# Mutations in a minibinder directed at FabZ

The target was bacterial 3-hydroxyacyl-[acyl-carrier-protein] dehydratase, FabZ.

Target sequence: MIDPAQSILDIRQILGLLPHRYPFLLVDRVVEYVPGDYIKAYKNVTMNEPFFQGHFPGVPVMPGVLIMEALAQAGGILVVKSTDTAVEDKLFLFTGIESVRFRKPVYPGDKLELHCRLLKHKLKLWKMEGRAYVDGKLAAEAVMTAAVTNREDM

Starting binder sequence: SPEEYAALHAANLDVLLSYFLKNIEKIDIGGEQFLESFKAFLKWLIKVPGIPQSVIEKAKELIRKIEEVMRRRR

Modelled complex:
């Protein structure tokens, strides 16, 4: 971390930045971000996750769709932090995903590192690259698109 | 409000489920373990309170596609 006072966001701050709640809030902490550039966050994946219900027999694996949702949420925080202070009235709407790849499974006990990098921003449209890591190794990746819109348009 | 947040979650899930529904046969997911995990999640998802019917229907169709993909790999 270059400047930890600028980079660290705890769960209380994240709850103010994203509308997501249990059981779909999938970002536990932000460890670093640079507005207009990138974010590094993580989720601790535990055996007590609600999305492991009904996964029998064997060792549960975090669903790939939820890895993508976690990347989108980290990207949403980057978008919010990359805009001006009037953004509190706006929502991040996930509009598309492409180039999805899964490289290794994610298990209970893993720290899922969520890295998003801004590729393109034009008006309300944001394009980002998402990469998820476990133990320094790439587990999943995608290119994501989103739109920022006003809360009243929902 | 809880209803506003539920609607937002449903919209994001709709985008994701639509992508996987269209692309499940083409996605490199690394084998049967990913497909079983995905199916188990979808079965859980359709039981979550407040999930819109449109998301439930996509989840059910995706379950059927996953089962078809797994059967074809025999």
């Amino acid at each position: 971390m270059i400047d930890p006072a600028q980079s660290i966001l705890d769960i209380r701050q994240i709850l103010g930045l994203l509308p997501h709640r249990y059981p779909f809030l999938l970002v536990d902490r932000v460890v670093e971000y640079v507005p207009g550039d990138y974010i590094k966050a993580y989720k601790n994946v535990t055996m007590n996750e609600p999305f492991f219900q009904g996964h029998f027999p064997g060792v549960p694996v975090m669903p790939g769709v939820l890895i993508m949702e976690a990347l989108a949420q980290a990207g949403g925080i980057l978008v919010v932090k990359s805009t001006d202070t009037a953004v509190e009235d706006k929502l991040f709407l996930f509009t598309g995903i492409e180039s999805v790849r899964f490289r290794k499974p994610v298990y209970p006990g893993d720290k899922l590192e969520l890295h998003c990098r801004l590729l393109k921003h034009k008006l309300k449209l944001w394009k980002m690259e998402g990469r998820a890591y476990v133990d320094g190794k790439l587990a999943a990746e995608a290119v994501m698109t989103a739109a920022v819109t006003n809360r009243e348009d929902m | 409000s809880p209803e506003e947040y539920a609607a937002l979650h449903a919209a994001n899930l709709d985008v994701l489920l639509s992508y996987f529904l269209k692309n499940i046969e083409k996605i490199d997911i690394g084998g049967e373990q990913f497909l079983e995990s995905f199916k188990a999640f979808l079965k859980w998802l359709i039981k979550v309170p407040g999930i819109p019917q449109s998301v439930i229907e996509k989840a059910k169709e995706l379950i059927r596609k996953i089962e078809e993909v797994m059967r074809r790999r025999r």

All structures and outcomes described here were predicted by computation and judged at the binding interface, with nothing measured experimentally.

1. The first step put glutamate in place of Asp28 and methionine in place of Phe34 in the binder. Asp28, in a loop, had no steady partner, while Phe34, in helix 2, grazed target Phe102. The pair was predicted to be neutral and was dropped. Glu28 formed a salt bridge with target Arg101 and Met34 met target Val61 and Pro105, to no net advantage.

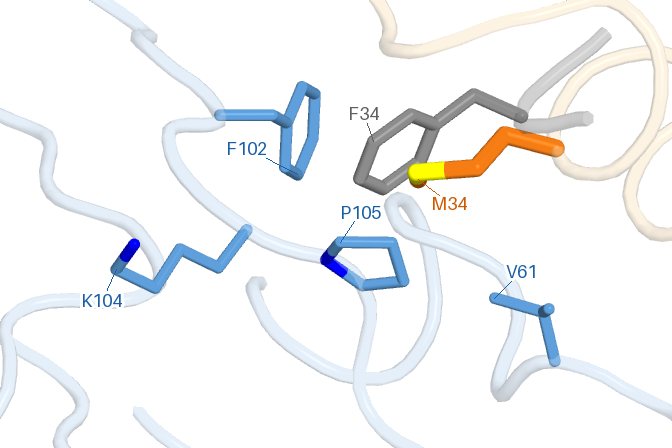
Methionine in place of Phe34, with the old side chain gray, the new one orange, and target residues including Val61, Phe102 and Pro105 blue. Throughout, dashed lines are the polar contacts of just the one model drawn; the text follows the consensus of the predictions, so the two can differ.

2. Glutamine was tried in place of Ala11, a helix 1 residue without lasting target contact. The modelled interaction got stronger, and this became the working design. Gln11 hydrogen-bonded to the backbone of target Phe94, while binder Asn12 switched from that backbone to target Glu69. The longer polar side chain probably helped by letting these neighbours each engage a separate partner.

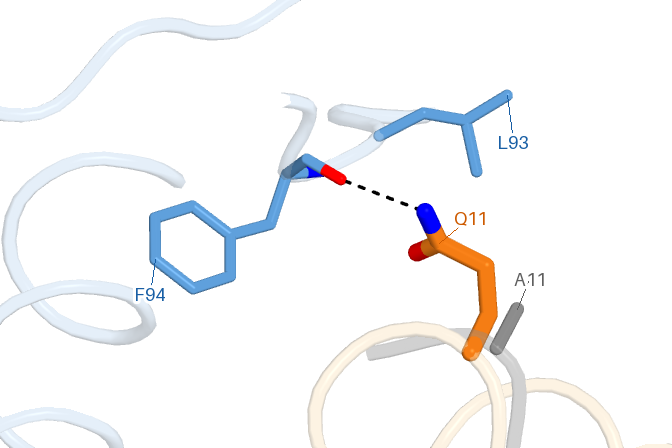
Glutamine in place of Ala11, beside target Leu93 and Phe94.

3. Helix 2 received aspartate in place of Phe34, which then lay against target Phe102, and alanine in place of Ser37, which touched target Val61. The result was superior by the score and was kept. Ala37 retained the contact, Asp34 only brushed target Val61 and Pro105, and binder Leu16 reached target Met68. Alanine may have steadied the helix, but neither mutation was tested alone.

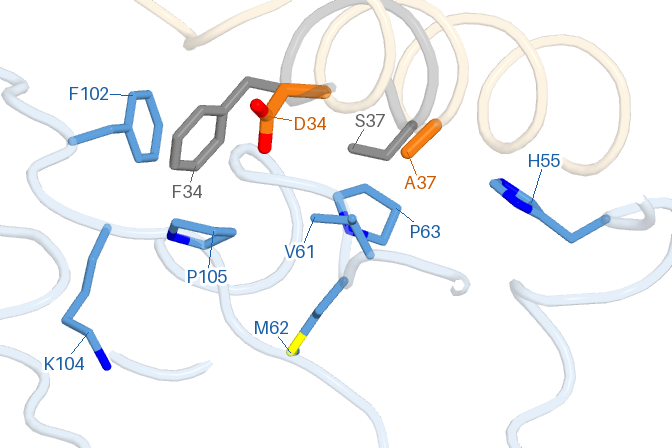
Alanine in place of Ser37 and aspartate in place of Phe34, near target Val61, Phe102 and Pro105.

4. Leucine went in place of Ala10, which had no regular partner, and glutamate in place of Phe38, which rested on target Val65. The modelled interface improved, and both were carried forward. Leu10 met target Phe24, while Glu38 settled against target Pro63 and Gly64 and hydrogen-bonded to the backbone of Gly64 and Val65. A carboxylate can accept bonds from backbone NH groups as a phenyl ring cannot, which plausibly contributed.

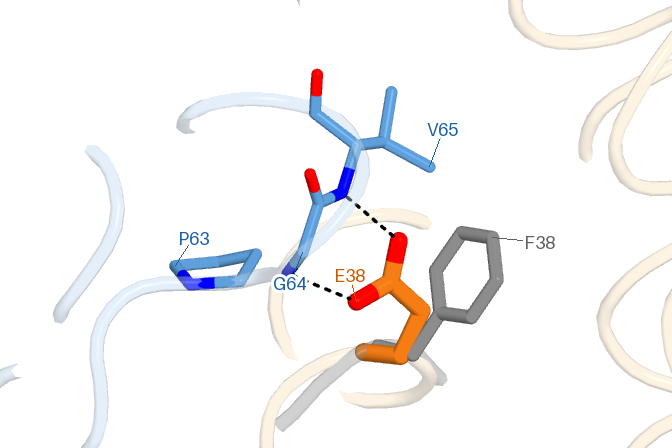
Glutamate in place of Phe38, beside target Pro63, Gly64 and Val65.

5. This step combined tyrosine in place of Phe20, histidine in place of Ala37 and isoleucine in place of Trp44. On the target, Phe20 had touched Val65, Met68 and Phe102, Ala37 had touched Val61, and Trp44 had covered Pro23, Phe24, Pro50, Phe51 and Gln53. The set was predicted to be deleterious and was discarded. Tyr20 and His37 gained hydrogen bonds to the target backbone, but Ile44 reached only target Phe51 and Gln53. Losing the broad indole surface may have outweighed the new bonds.

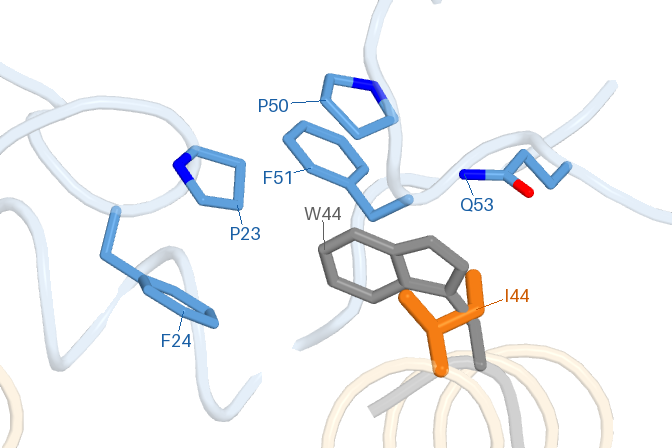
Isoleucine in place of Trp44, with target Pro23, Phe24, Pro50, Phe51 and Gln53.

6. Alanine returned in place of Leu10, and serine in place of Ala37, at contacts with target Phe24 and Val61 respectively. The modelled interaction was about as strong, so the working design stood. Ala10 lost its contact, while Ser37 bonded to the backbone of target Val61. This hinted that binder positions 34 and 38 mattered more in steps 3 and 4, although the two reversions could have offset each other.

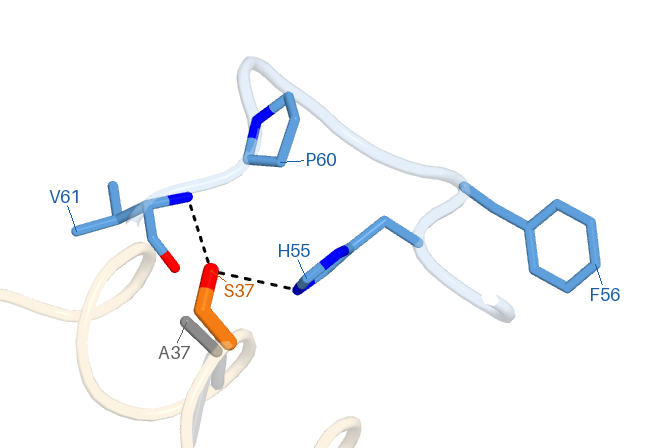
Serine in place of Ala37, near target His55 and Val61.

7. Asparagine was put in place of Leu13, which leaned on target Phe24 and bonded through its backbone to target Glu69. The modelled interface deteriorated, and leucine stayed. Asn13 held no steady contact, and binder His9 lost its hold on target His20 and Arg21. A polar amide was probably a poor substitute for leucine beside an aromatic ring.

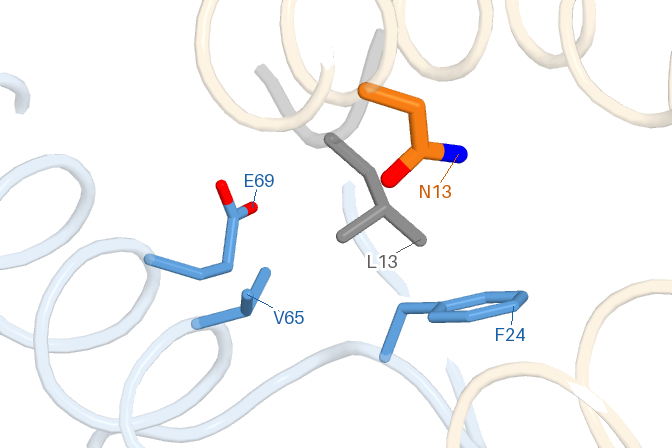
Asparagine in place of Leu13, with target Phe24, Val65 and Glu69.

8. Helix 1 took isoleucine in place of Val15, which adjoined target Phe94 and Gly96. The variant was equivalent by the score and was not retained. Ile15 also reached target Thr95, but the bond between binder Leu13 and target Glu69 disappeared. Extra bulk along this target strand seemed to offer little.

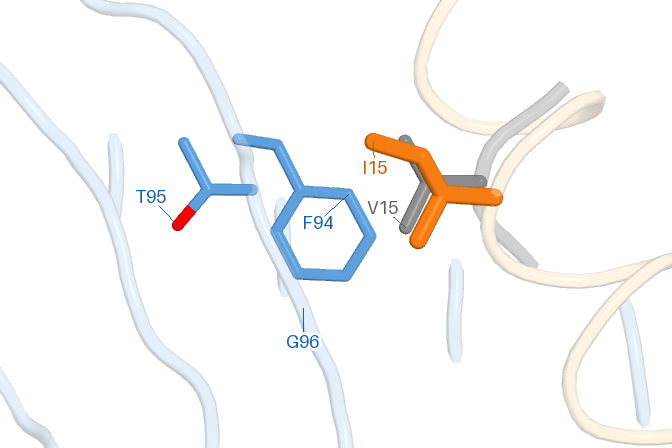
Isoleucine in place of Val15, along target Phe94, Thr95 and Gly96.

9. Alanine in place of Pro2 came with methionine in place of His9 and glutamate in place of Asp34. Pro2 had no stable partner, and Asp34 skimmed target Val61 and Pro105. His9 touched target His20, Arg21 and Phe24 and bonded to the Arg21 backbone. The combination was predicted to be beneficial and became the working design. Met9 kept those neighbours without the hydrogen bond, Ala2 and Glu34 gained nothing, and binder Asn12 lost a bond to target His20. The contacts did not explain the gain.

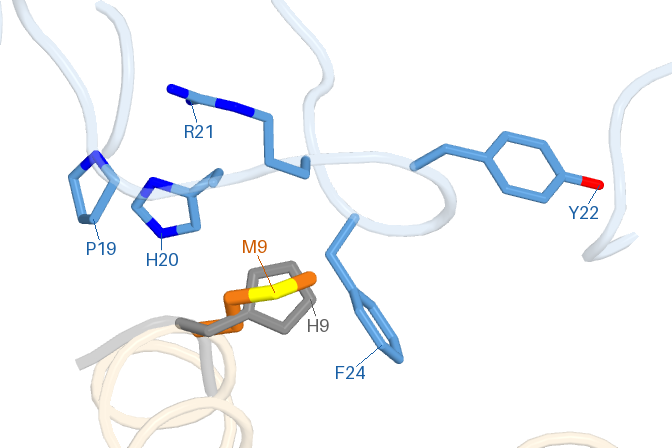
Methionine in place of His9, near target His20, Arg21 and Phe24.

10. The binder's loop received tyrosine in place of Ile29 and asparagine in place of Gly30, and helix 3 valine in place of Ile56. Only Ile29 had a steady contact, with target Phe102. The modelled interface was essentially no better or worse, and the set was dropped. Tyr29 kept that contact, Val56 made none, and Asn30 bonded to the target's Phe102 backbone and lay along Arg103 to Pro105. Replacing a flexible glycine may have carried an offsetting cost.

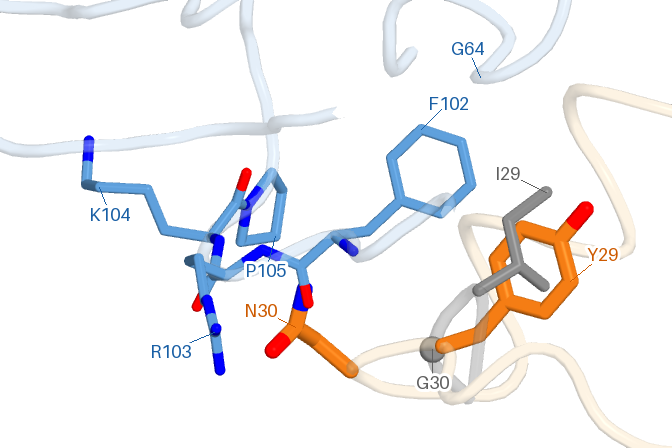
Asparagine in place of Gly30 and tyrosine in place of Ile29, beside target Phe102 to Pro105.

11. Serine went in place of Asn12, and valine in place of Ile46. Asn12 bonded to target Glu69 and touched target Phe94, whereas Ile46 lacked a regular partner. The pair was expected neither to help nor to hurt and was set aside. Ser12 preserved both interactions and Val46 added none, suggesting that a hydroxyl could serve for the amide.

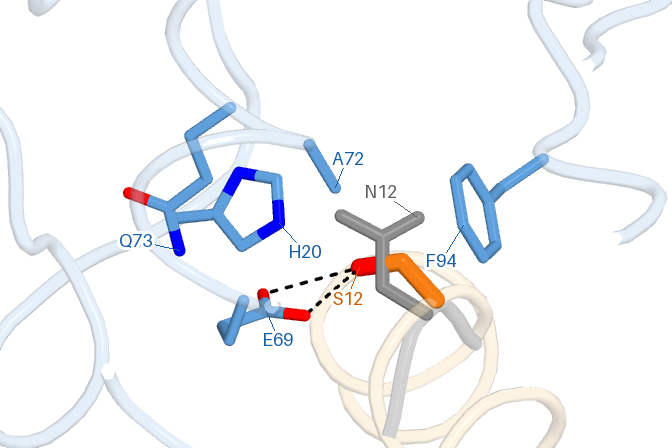
Serine in place of Asn12, near target Glu69 and Phe94.

12. Phenylalanine was tested in place of Asp28, which only grazed target Phe102. The modelled interaction got weaker, so aspartate remained. The new ring engaged Phe102 no better, while binder Leu8 and Gln11 lost packing against target Pro19 and Phe94 respectively. It may have been left largely exposed, though its link to those losses was unclear.

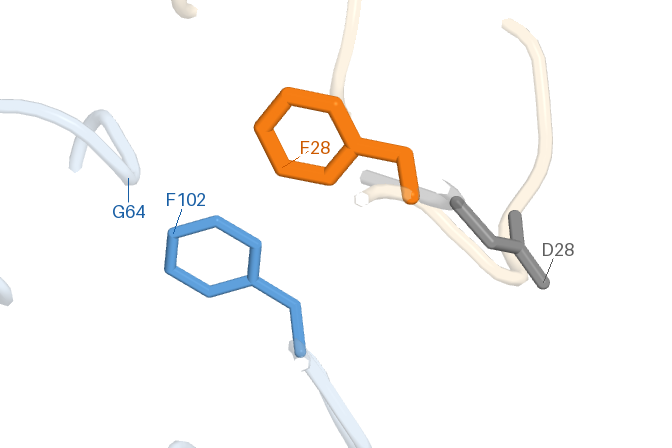
Phenylalanine in place of Asp28, with target Gly64 and Phe102.

13. Helix 2 took isoleucine in place of Ala40, which brushed target Gln53 and His55, and phenylalanine in place of Leu45, which met target Phe24. Predicted to be neutral, the mutations were not kept. Ile40 fitted against target Gly54 and His55, and Phe45 stayed on target Phe24. Larger hydrophobic groups apparently had room here but brought no net benefit.

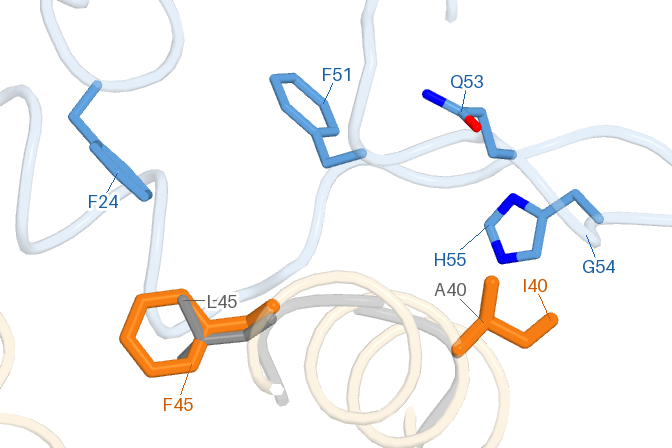
Isoleucine in place of Ala40 and phenylalanine in place of Leu45, near target Phe24, Gly54 and His55.

14. This step put histidine in place of Met9, alanine in place of Gln11 and phenylalanine in place of Glu38. Met9 had touched target His20, Arg21 and Phe24. Gln11 had bonded to the target backbone at Phe94, and Glu38 at Gly64 and Val65. The variant was inferior by the score and was rejected. His9 regained its bond to target Arg21, but Ala11 lost contact and Phe38 merely rested on target Val65. The missing backbone bonds were a likely cause.

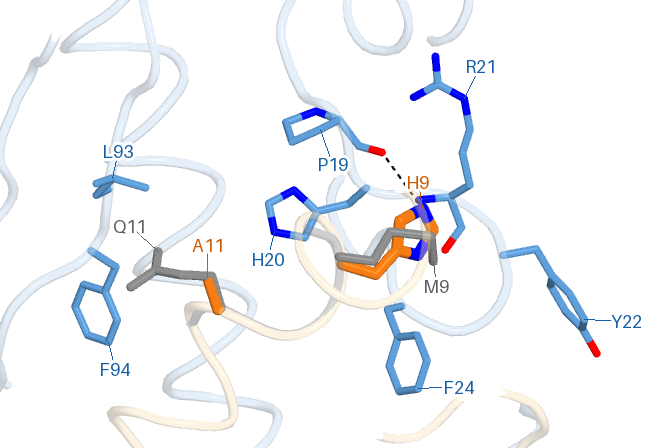
Histidine in place of Met9 and alanine in place of Gln11, with target Arg21, Phe24 and Phe94.

15. Valine was introduced in place of both Asn12 and Leu13, and lysine in place of Ile27. The first two had bonded to target Glu69, Leu13 through its backbone, and Ile27 had leaned on target Phe102. The mutations were expected to hurt and were abandoned. Both bonds vanished, and neither Lys27 nor binder Ile29 held Phe102, although binder Asp28 bonded to its backbone. Either the polar or the hydrophobic losses could have been responsible.

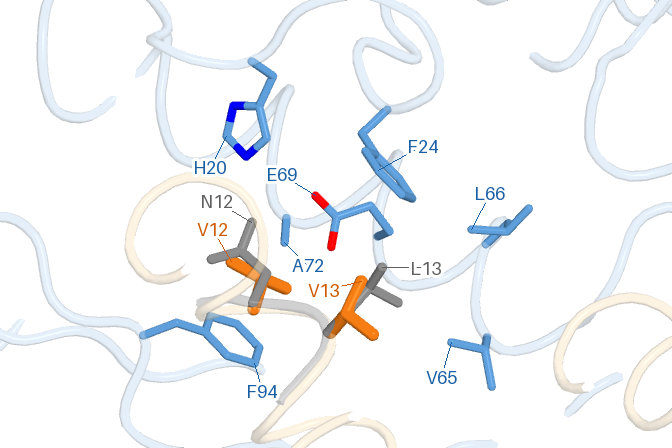
Valine in place of Asn12 and of Leu13, near target Glu69, Ala72 and Phe94.

16. Serine was next tried alone in place of Asn12, the partner of target Glu69 and Phe94. The modelled interaction held level, and asparagine stayed. Ser12 again bonded to Glu69, supporting the inference from step 11 that a smaller hydrogen-bond donor sufficed.

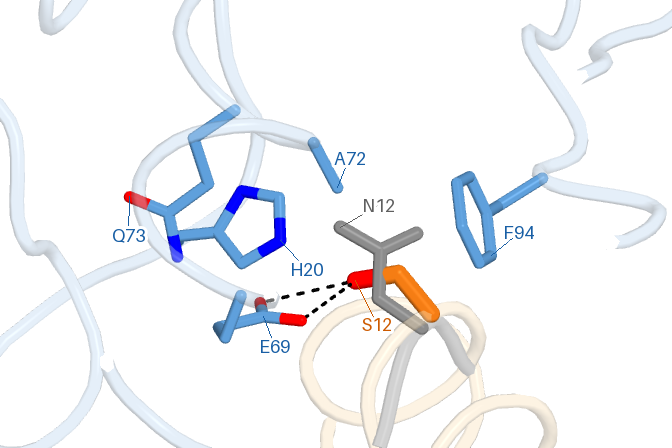
Serine in place of Asn12, with target His20, Glu69 and Phe94.

17. Histidine went in place of both Met9 and Asn12, and aspartate in place of Ala37. On the target, Met9 had adjoined His20, Arg21 and Phe24, Asn12 had engaged Glu69 and Phe94, and Ala37 had touched Val61. The modelled interface deteriorated, leaving the working design unchanged. His12 bonded to target His20 and Glu69, and Asp37 to target His55 and the Val61 backbone, but binder Gln11, Leu13 and Gln33 lost contacts. The larger polar groups may have gained their bonds at the expense of the surrounding fit.

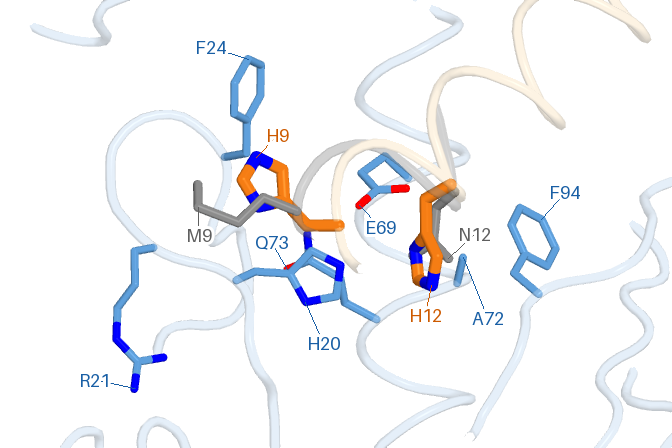
Histidine in place of Asn12 and of Met9, near target His20, Phe24 and Glu69.

18. Serine in place of Asn12 was paired with glutamate in place of Asp28. Asn12 had bonded to target Glu69, and Asp28 had skimmed target Phe102. The variant was comparable by the score and was not adopted. Both replacements kept those interactions, and the salt bridge of step 1 did not recur, so the longer acid seemed to add nothing.

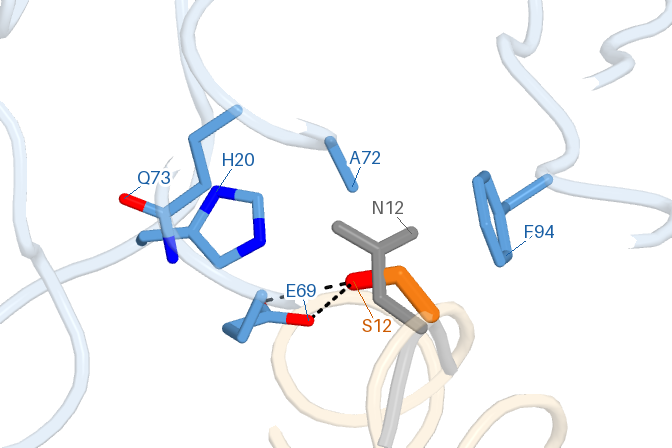
Serine in place of Asn12, beside target Glu69, Ala72 and Phe94.

19. Arginine was put in place of Leu10, which touched target Phe24, and methionine in place of Glu38, which bonded to the backbone of target Gly64 and Val65. The modelled interaction got weaker, and the pair was discarded. Arg10 found no steady partner, and Met38 lay against Gly64 and Val65 without hydrogen bonds. Since removing Leu10 had been tolerated in step 6, the lost carboxylate was the likelier cause, though arginine may have had its own cost.

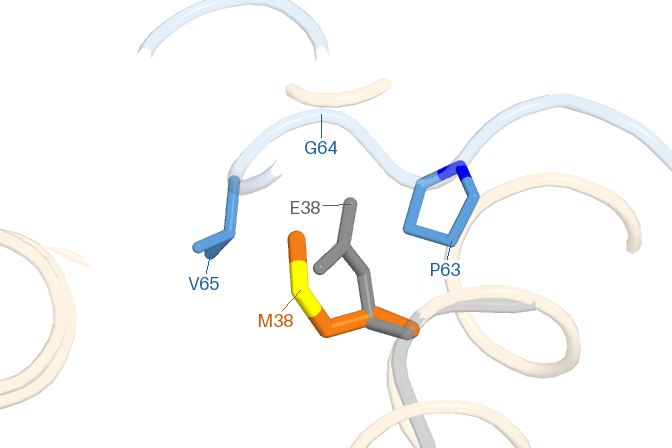
Methionine in place of Glu38, with target Pro63, Gly64 and Val65.

The best design was the working design from step 9, far superior to the start by the score and with a confidently predicted interface. It carried Ala2, Met9, Leu10, Gln11, Glu34, Ala37 and Glu38.

Final binder sequence: SAEEYAALMLQNLDVLLSYFLKNIEKIDIGGEQELEAEKAFLKWLIKVPGIPQSVIEKAKELIRKIEEVMRRRR

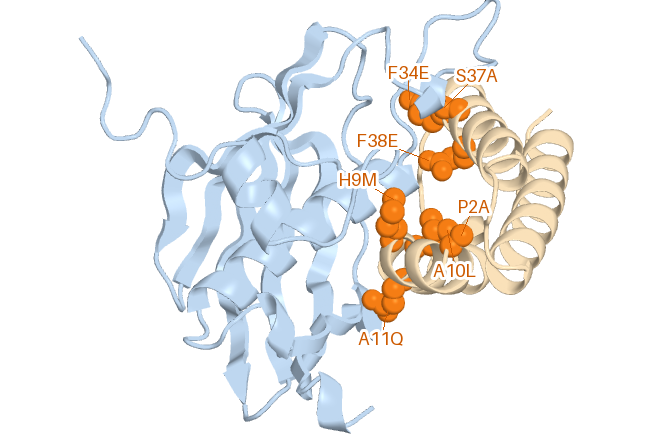
The final complex, with the target pale blue, the binder pale orange and side chains that differ from the start as orange spheres.

Against FabZ, the predictions favoured a broad hydrophobic face with a few well-placed polar groups. Binder Leu16, Tyr19 and Phe20 together covered target Val65, Met68, Ile97 and Val100, while binder Ile27 and Ile29 met target Phe102. Binder Phe41 and Trp44 supplied large aromatic surfaces, and Met9, Leu10 and Leu45 joined Trp44 around target Phe24. The favoured polar residues were glutamine at binder position 11 and glutamate at 38, both bonding to the target backbone, and a compact donor at 12, asparagine or serine, facing target Glu69.

The predictions disfavoured asparagine at binder position 13 and phenylalanine at 28. Less certainly, because the mutations came in groups, they argued against shrinking Trp44, placing a charge at 27, exceeding alanine or serine in size at 37, and making 38 nonpolar. Added contacts alone often brought no predicted gain, particularly when established ones were lost.